Side-chain changes in a minibinder against an AraC effector-binding domain

The site on this AraC effector-binding domain-containing protein from Streptosporangiales mixes nonpolar and polar chemistry. Tryptophans, leucines and prolines lie among histidines, charged side chains and exposed loop backbone, so a binder must cover greasy surface without leaving buried polar groups unpaired. All structures and binding effects described here are computed predictions, and none is measured.

Target sequence: MIIVDRPELLVVGHVVRTTNAAEADPARAQLPALWARAGAPGAFAHVPGRADENVYAVLTDYESDHNGAYTQIVGVAVHTAARLPEGMVAVRVPGVPSMHLEVRGPLPQTLIEAWQYLWKHTESGTAPARAFTTDVEVHHPAGADLYVAVRPSYAEPQSS

Starting binder, 69 residues: RRLEEEIRELLEEMWEELQEVFEYTDEQEERIEKLMEAIVESGMSREEARREFASALMAIALTAVPFPR

A model of the two together, with the target as the first chain:
């Protein structure tokens, strides 16, 4: 797991607002339906100016930490935010220092394991603390890439 | 027709390739089969079909299991 500077992105897609607690309850979970919309026929057929063929999950607008509400978009990257298809939103994904994990092997299980690994190490202090600003999952045919924003280490070095 | 058969063959090959990376439940596989038929019958081009199916295969893999982030 390494720290990288992720480039800025524009993502167009479908959106929900949720909590981890709500997602643990099948009666309240919204993310399965969000992904189902992204997998429906013609889901992104009318999105002009796609930058690549990847599918993006963007987690942003965190209320607080992992206990608070957050917004998730599932969508595609575009060069410019043009006229949006009905029911979609555009989100500007800032380029911020992020922990990068390559996700390989059987999906979705390895993605679940990557998030668990990240939780373990950020909570134990063996990895930088999460910023809870904007996180990105990049999905492609070979697997996924996880980018989780980190707090800057502002223990300012003292040179004397 | 001939285009439809070419698209069907493409989508079947793509599905075989992605199954090496993504694990699908029986319910998800049924959804994928219905999606494949819809794309074949839609009249979209080969390039549009490839693109649509690839995106959908990745998204469908994530529909069954919410997990905390």
């Amino acid at each position: 797991m390494i720290i990288v500077d992720r480039p800025e992105l524009l993502v167009v897609g479908h959106v929900v607002r949720t909590t981890n607690a709500a997602e643990a309850d099948p009666a309240r979970a919204q993310l399965p339906a969000l992904w189902a919309r992204a997998g429906a026929p013609g889901a992104f057929a009318h999105v002009p100016g796609r930058a690549d063929e990847n599918v993006y999950a963007v987690l942003t607008d965190y209320e607080s930490d992992h206990n608070g509400a957050y917004t998730q978009i599932v969508g595609v990257a575009v060069h410019t935010a043009a006229r949006l298809p009905e029911g979609m939103v555009a989100v500007r994904v800032p380029g911020v220092p992020s922990m990068h994990l390559e996700v390989r092997g059987p999906l979705p299980q390895t993605l679940i394991e990557a998030w668990q690994y990240l939780w373990k190490h950020t909570e134990s202090g063996t990895a930088p603390a999460r910023a809870f600003t904007t996180d990105v999952e990049v999905h492609h045919p070979a697997g996924a890439d996880l980018y989780v924003a980190v707090r800057p280490s502002y223990a300012e070095p003292q040179s004397s | 027709r001939r285009l439809e058969e070419e698209i069907r063959e493409l989508l079947e090959e793509m599905w075989e390739e992605l199954q090496e990376v993504f694990e699908y439940t029986d319910e998800q596989e049924e959804r994928i089969e219905k999606l494949m038929e819809a794309i074949v019958e839609s009249g979209m081009s080969r390039e549009e079909a490839r693109r649509e199916f690839a995106s959908a295969l990745m998204a469908i893999a994530l529909t069954a299991v919410p997990f905390p982030r």

Each trial mutates the best design so far, initially the starting binder, and only predicted improvements are carried forward. Target residues are labelled as such; all others belong to the binder.

Trial 1 combines M58→L and P68→L. M58, in helix 3, rests against target H139, H140 and P141, while P68, in the tail, touches target N20 and W119. Against the starting binder, predicted binding is far worse. L58 trades target P141 for V55, and L68 trades target W119 for E23 and A24. V21 also loses its backbone hydrogen bond to target L107, and F22 leaves target P141. This loosening may explain the loss, but neither mutation is isolated.

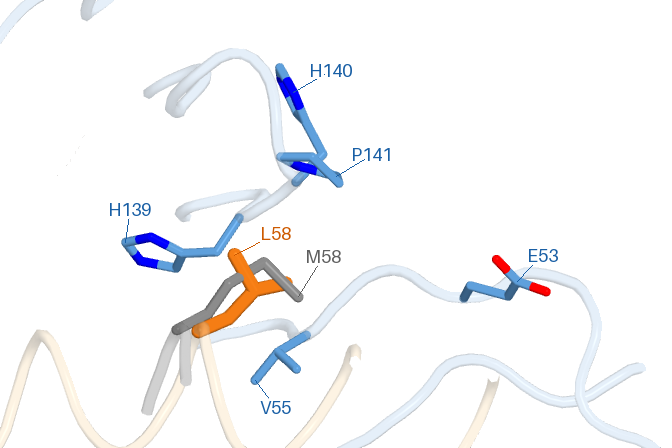
M58→L with target V55, H139, H140 and P141; in close-ups the old side chain is gray, the new one orange and the target's residues blue. Here and below, any dashes link polar atoms that lie close in one sampled model; only those that persist from model to model count as bonds in the text.

Trial 2 pairs M58→L with F22→R, in the loop after helix 1, where the phenyl ring lies against target L107 and P141. The pair is a heavy loser for predicted binding. Neither new side chain reaches target P141, and the backbone hydrogen bonds from V21 and E23 to target L107 disappear. R51 gains a salt bridge to target E53, which apparently cannot make up for the detached backbone.

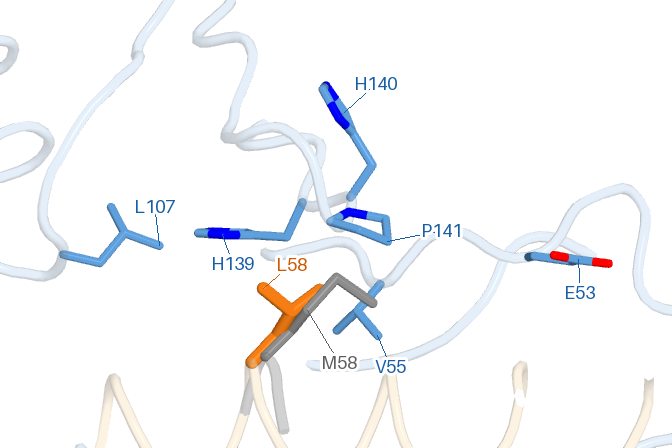
M58→L with target L107, H139, H140 and P141.

Trial 3 makes V21→T in helix 1, where valine's backbone hydrogen-bonds to target L107. The mutation weakens predicted affinity. Threonine keeps that bond and adds one to the backbone of target P141, so the contacts do not explain the loss. The hydroxyl may cost more to strip of water than its bond repays.

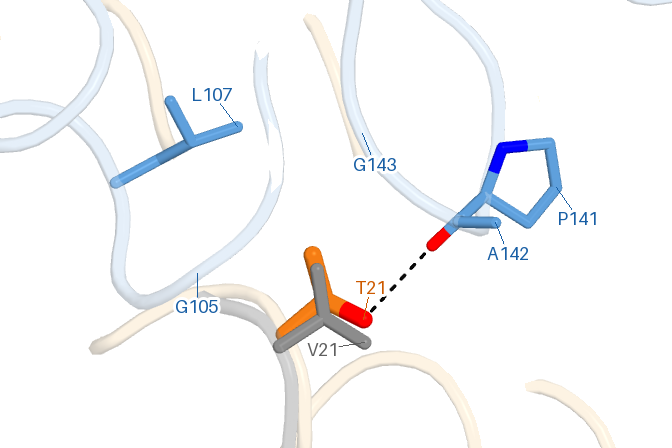
V21→T with target L107, P141 and A142.

Trial 4 introduces M58→W, beside target H139 to P141, and T63→Y, just past helix 3, where threonine touches target W35 and A36. Compared with the best design so far, modelled binding is far worse. The binder cannot be placed reliably. Crowding by either large ring is plausible, though no dependable contacts are available to show it.

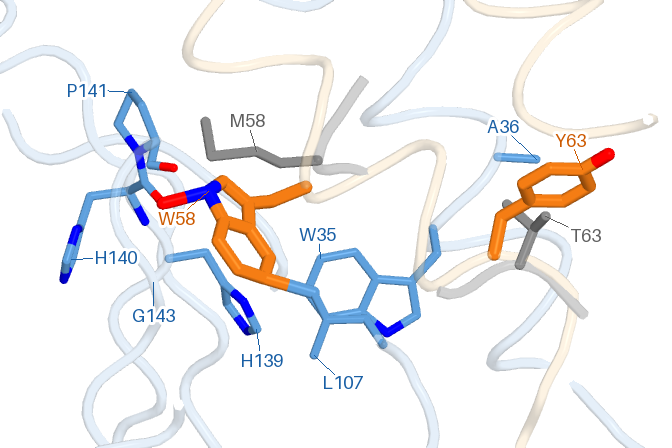
M58→W and T63→Y with target W35, A36, H139, H140 and P141.

Trial 5 tests M58→Q alone, putting an amide where methionine meets target H139 to P141. It counts as a large predicted loss. Glutamine touches target L107 and H139 and hydrogen-bonds to the backbone of target H140. However, F22 loses target L107 and P141, and V21 loses its backbone bond. A polar group here seems to unsettle the neighbouring nonpolar cluster.

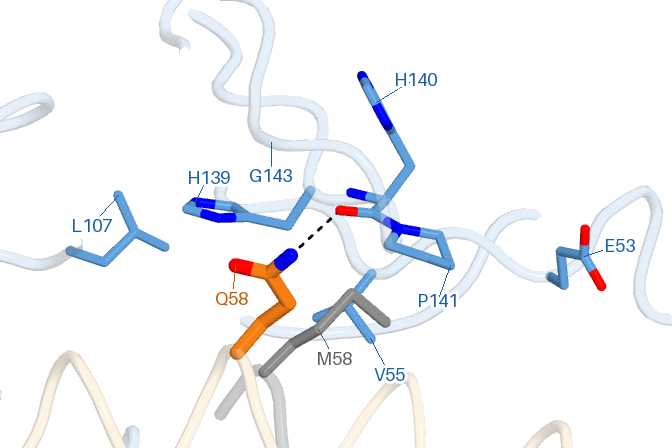
M58→Q with target L107, H139, H140 and P141.

Trial 6 combines E23→M and P68→T. Loop residue E23 touches target P106 and pairs backbones with target L107; P68 sits against target N20 and W119. Predicted affinity stays about the same. The replacements keep these contacts, probably because a backbone bond needs no particular side chain and threonine is compact enough to stand in for proline.

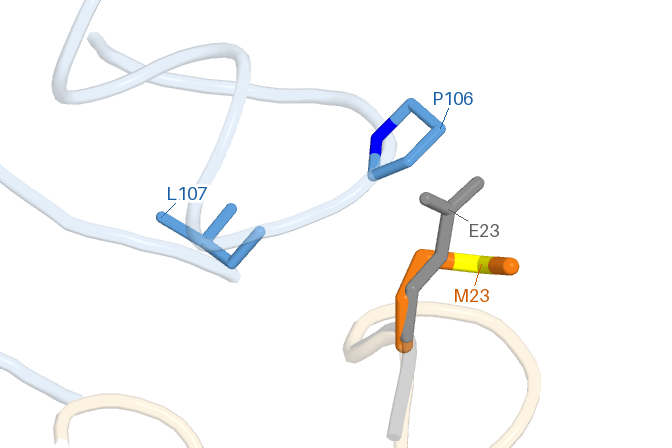
E23→M with target P106 and L107.

Trial 7 makes V21→M, lengthening the side chain of a residue whose backbone binds target L107. Relative to the best design so far, computed binding is far worse. Methionine only grazes target P141 and A142, and positions 21 and 23 lose their backbone bonds to target L107. S55 gains a hydrogen bond to target R50. The longer chain probably displaces this part of the binder.

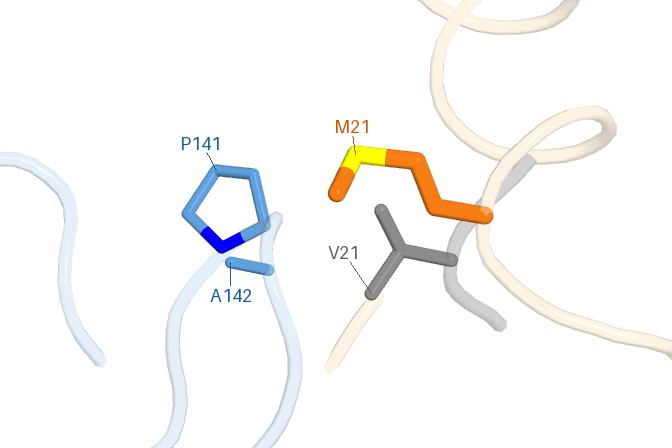
V21→M with target P141 and A142, the old binder laid onto the new pose.

Trial 8 introduces R51→Q and E52→N in helix 3. R51 lies against the like-charged target R50, and E52 touches target G42 and hydrogen-bonds to the backbone of target G42 and A43. The pair is a loser for predicted binding. Q51 makes a backbone hydrogen bond with target R50, N52 shifts to target A45, and T63 leaves target W35. Any relief of repulsion seems outweighed by the lost contacts.

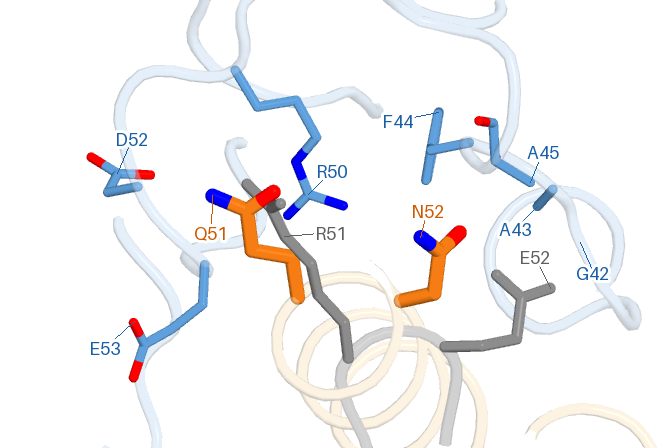
R51→Q and E52→N with target G42, A43, A45 and R50.

Trial 9 combines A61→V in helix 3 with V65→I in the tail. A61 brushes target P108, and V65 rests on target I112. Together they sharply weaken predicted affinity. No trustworthy arrangement of the complex emerges. Added bulk, or valine's poorer fit in a helix, could be responsible.

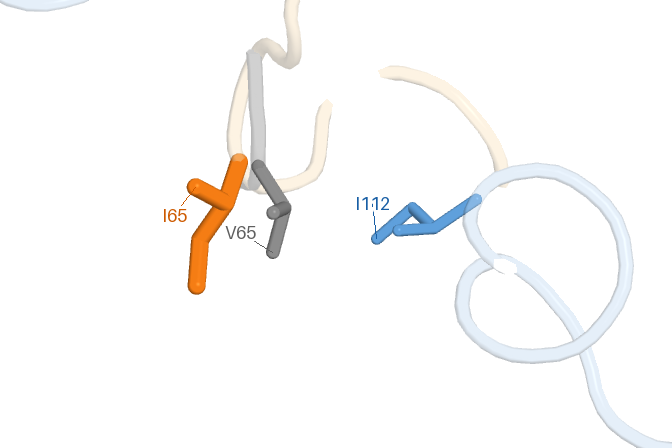
V65→I with target I112.

Trial 10 makes F22→Y, adding a hydroxyl to the ring that contacts target L107 and P141. Against the best design so far, predicted binding is better, and the mutation is carried forward. Tyrosine stays on target L107 and hydrogen-bonds to the backbone of target H140 and G143. It likely succeeds by keeping the aromatic packing while tying down the adjacent target loop.

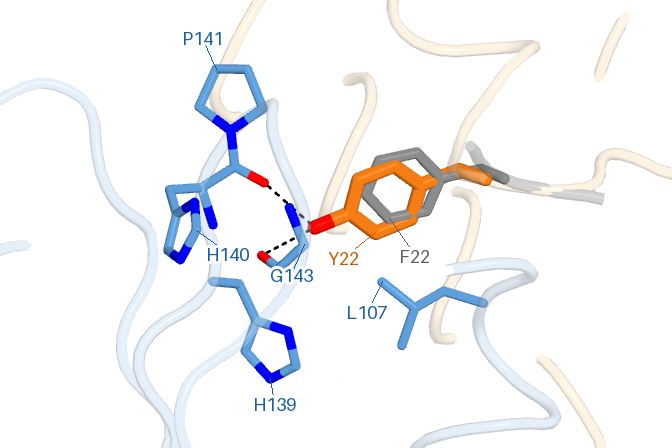
F22→Y with target L107, H140, P141 and G143.

Trial 11 tests P68→L alone, at the tail position that touches target N20 and W119. It is about neutral for predicted binding. Leucine retains only target N20, and P66 leaves target E23 and P32, while A59 gains target W35 and V65 gains target I112. The tail appears able to exchange contacts at little cost.

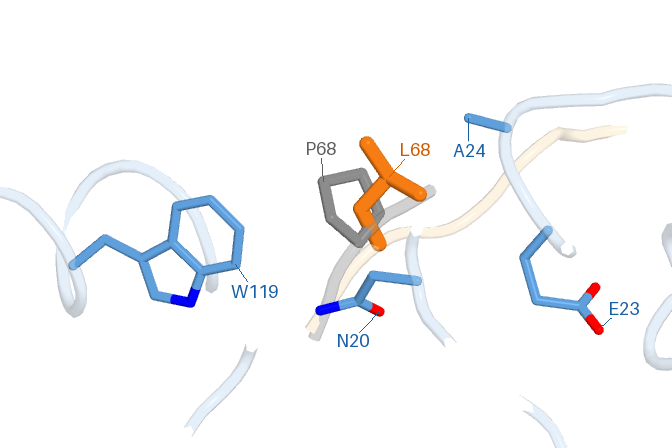
P68→L with target N20, E23, A24 and W119.

Trial 12 makes R31→S in helix 2, where arginine only skims target A36. This leaves predicted affinity essentially as it is. Serine has no consistent partner, and R51 moves off target R50. The marginal arginine contact probably contributes little in this design.

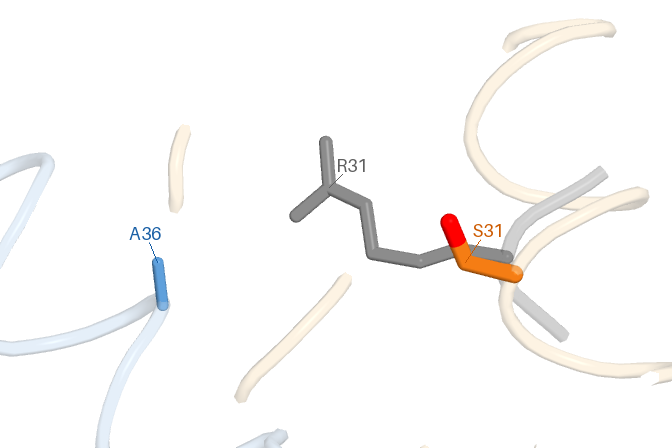
R31→S with target A36.

Trial 13 introduces E23→W, where glutamate touches target P106 and its backbone binds target L107. Modelled binding is roughly equivalent to that of the best design so far. Tryptophan loses target P106 but keeps the backbone bond, again suggesting that the main chain matters most here.

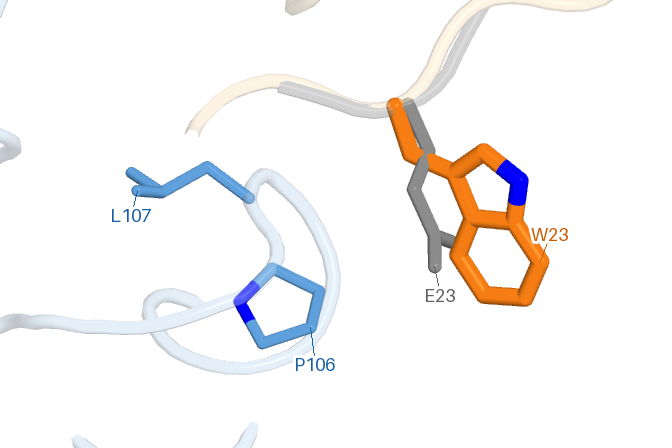
E23→W with target P106 and L107.

Trial 14 makes L62→Y at the end of helix 3, where leucine lies among target W35, P108 and H139. It is a winner for predicted binding and joins Y22 in the best design so far. Tyrosine keeps those neighbours, reaches target L111 and hydrogen-bonds to target H139. Elsewhere, V21 settles against target L107, A59 against target W35, and R51 forms a salt bridge with target E53. The ring probably fills this hollow more fully, with histidine satisfying its hydroxyl.

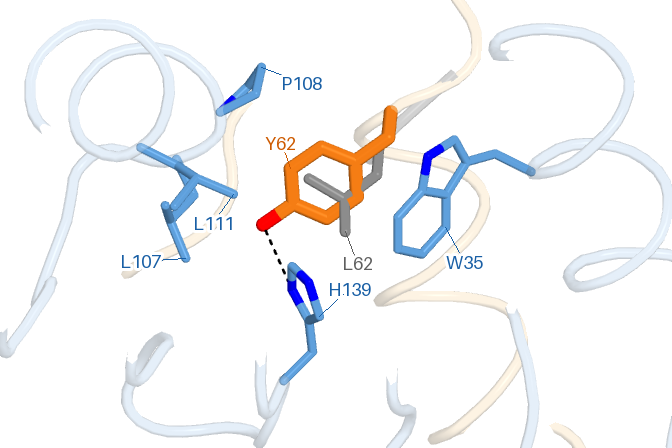
L62→Y with target W35, P108, L111 and H139.

Trial 15 makes M58→P, replacing the helix 3 methionine that contacts target H139 to P141. Predicted affinity falls steeply. The binding geometry becomes too uncertain to interpret. Proline lacks the amide hydrogen a helix needs, so distortion of helix 3 is a likely cause.

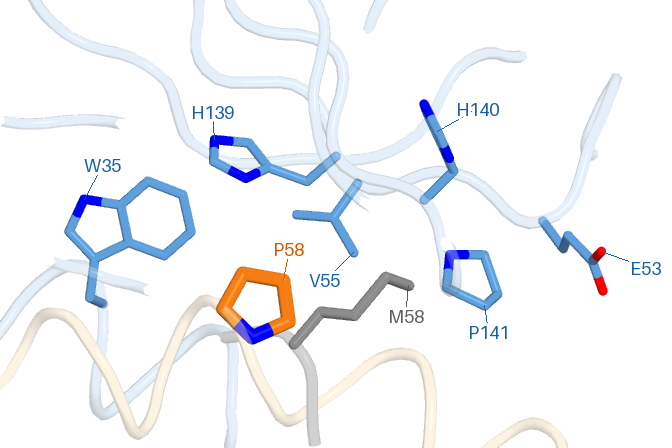
M58→P with target H139, H140 and P141.

Trial 16 applies P68→L to the design carrying Y22 and Y62, in which proline still touches target N20 and W119. Against that design, computed binding is about equivalent. Leucine exchanges target W119 for A24, and V65 gains target P108 and I112, while P66 loses target P32 and R51 loses its salt bridge. Gains and losses seem to cancel.

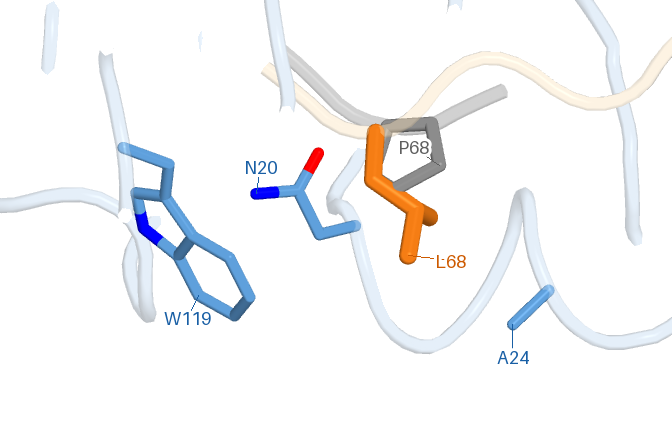
P68→L with target N20, A24 and W119.

Trial 17 combines S55→D and M58→L in helix 3. S55 lies at the fringe of target R50, E53 and V55, and M58 contacts target H139 to P141. The pair is a winner for predicted binding and is carried forward. D55 forms a salt bridge with target R50 and nestles against target F44 and V55, while L58 touches target V55 and H140. R31 now hydrogen-bonds to the backbone of target A36.

The salt bridge is an attractive explanation, but neither mutation is tested alone. L58 also appears in the heavy predicted losses of trials 1 and 2, so its effect may depend on its neighbours, now including Y22, D55 and Y62.

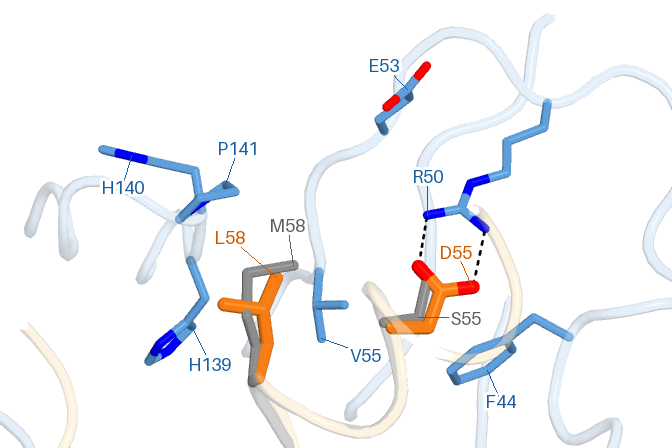
S55→D and M58→L with target F44, R50, V55 and H140.

Trial 18 introduces A59→P, at a helix 3 position touching target A38, and T63→A, where threonine meets target W35 and A36. The mutations greatly weaken predicted affinity. The binder finds no well-defined position on the target. A strained helix, the loss of threonine's packing, or both could account for this.

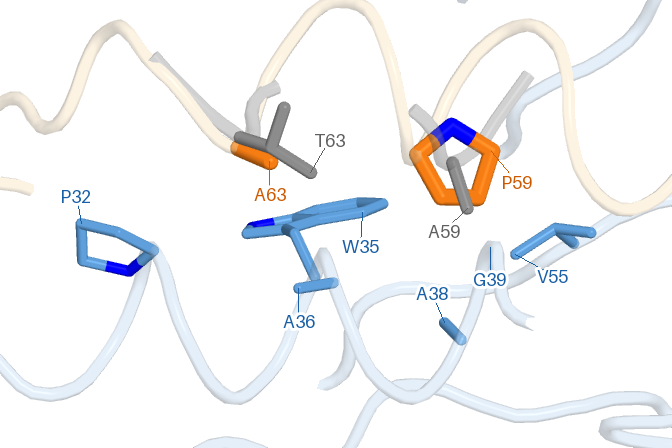
A59→P and T63→A with target W35, A36 and A38.

Trial 19 pairs A59→P with A56→S; these helix 3 alanines touch target A38 and G39, respectively. Compared with the best design so far, predicted binding is far worse. S56 hydrogen-bonds to the backbone of target G39, and P59 contacts target W35, A38, G39 and V55. Meanwhile R31 loses target A36, and D55 loses target V55. The contacts alone do not explain so large a loss; helix strain from proline would fit this trial and the preceding one, although it is not isolated.

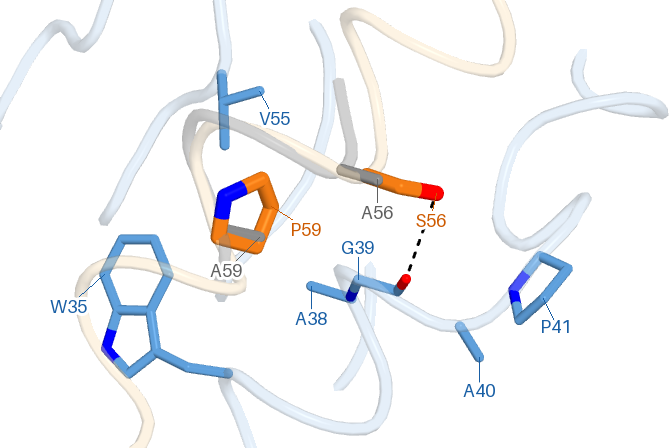
A56→S and A59→P with target W35, A38, G39 and V55.

The best design overall comes from trial 17 and carries F22→Y, S55→D, M58→L and L62→Y. Its interface is modelled with confidence, and its predicted binding is far better than that of the starting binder.

Final binder: RRLEEEIRELLEEMWEELQEVYEYTDEQEERIEKLMEAIVESGMSREEARREFADALLAIAYTAVPFPR

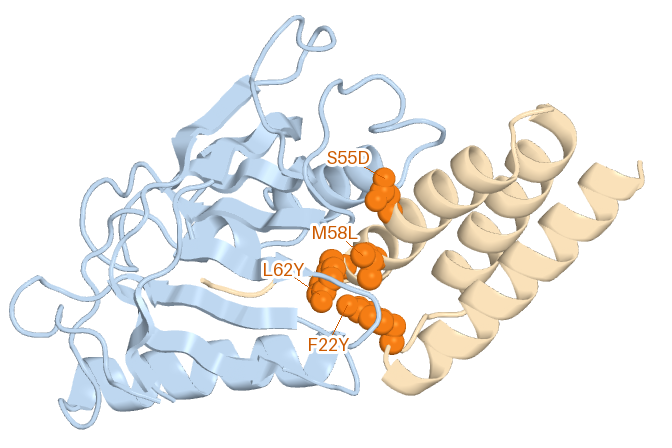
The whole final complex, with the target pale blue, the binder pale orange and side chains that differ from the start as orange spheres.

The predictions favor a binder that holds target L107 through backbone hydrogen bonds at positions 21 and 23. Valine is preferred to threonine or methionine at 21, whereas 23 accepts quite different side chains. Tyrosine is favored at 22 and 62, where the ring covers nonpolar surface and the hydroxyl finds a partner in the target's H139 to G143 segment.

Along helix 3, the predictions favor aspartate at 55, facing target R50, together with leucine at 58. They support keeping R51 and E52, the alanines at 56, 59 and 61, and T63 and V65, although these are varied only in pairs. In the tail, F67 covers target L111, I112 and W115, and R69 forms a salt bridge with target E137; neither is tested. Positions 31 and 68 appear tolerant.

The changes to avoid, by these predictions, are proline within helix 3, a polar amide at 58, added bulk tried at 58 with 63 or at 61 with 65, and mutations that pull the binder's backbone away from target L107. A new hydrogen bond or salt bridge appears to help only when the surrounding fit survives.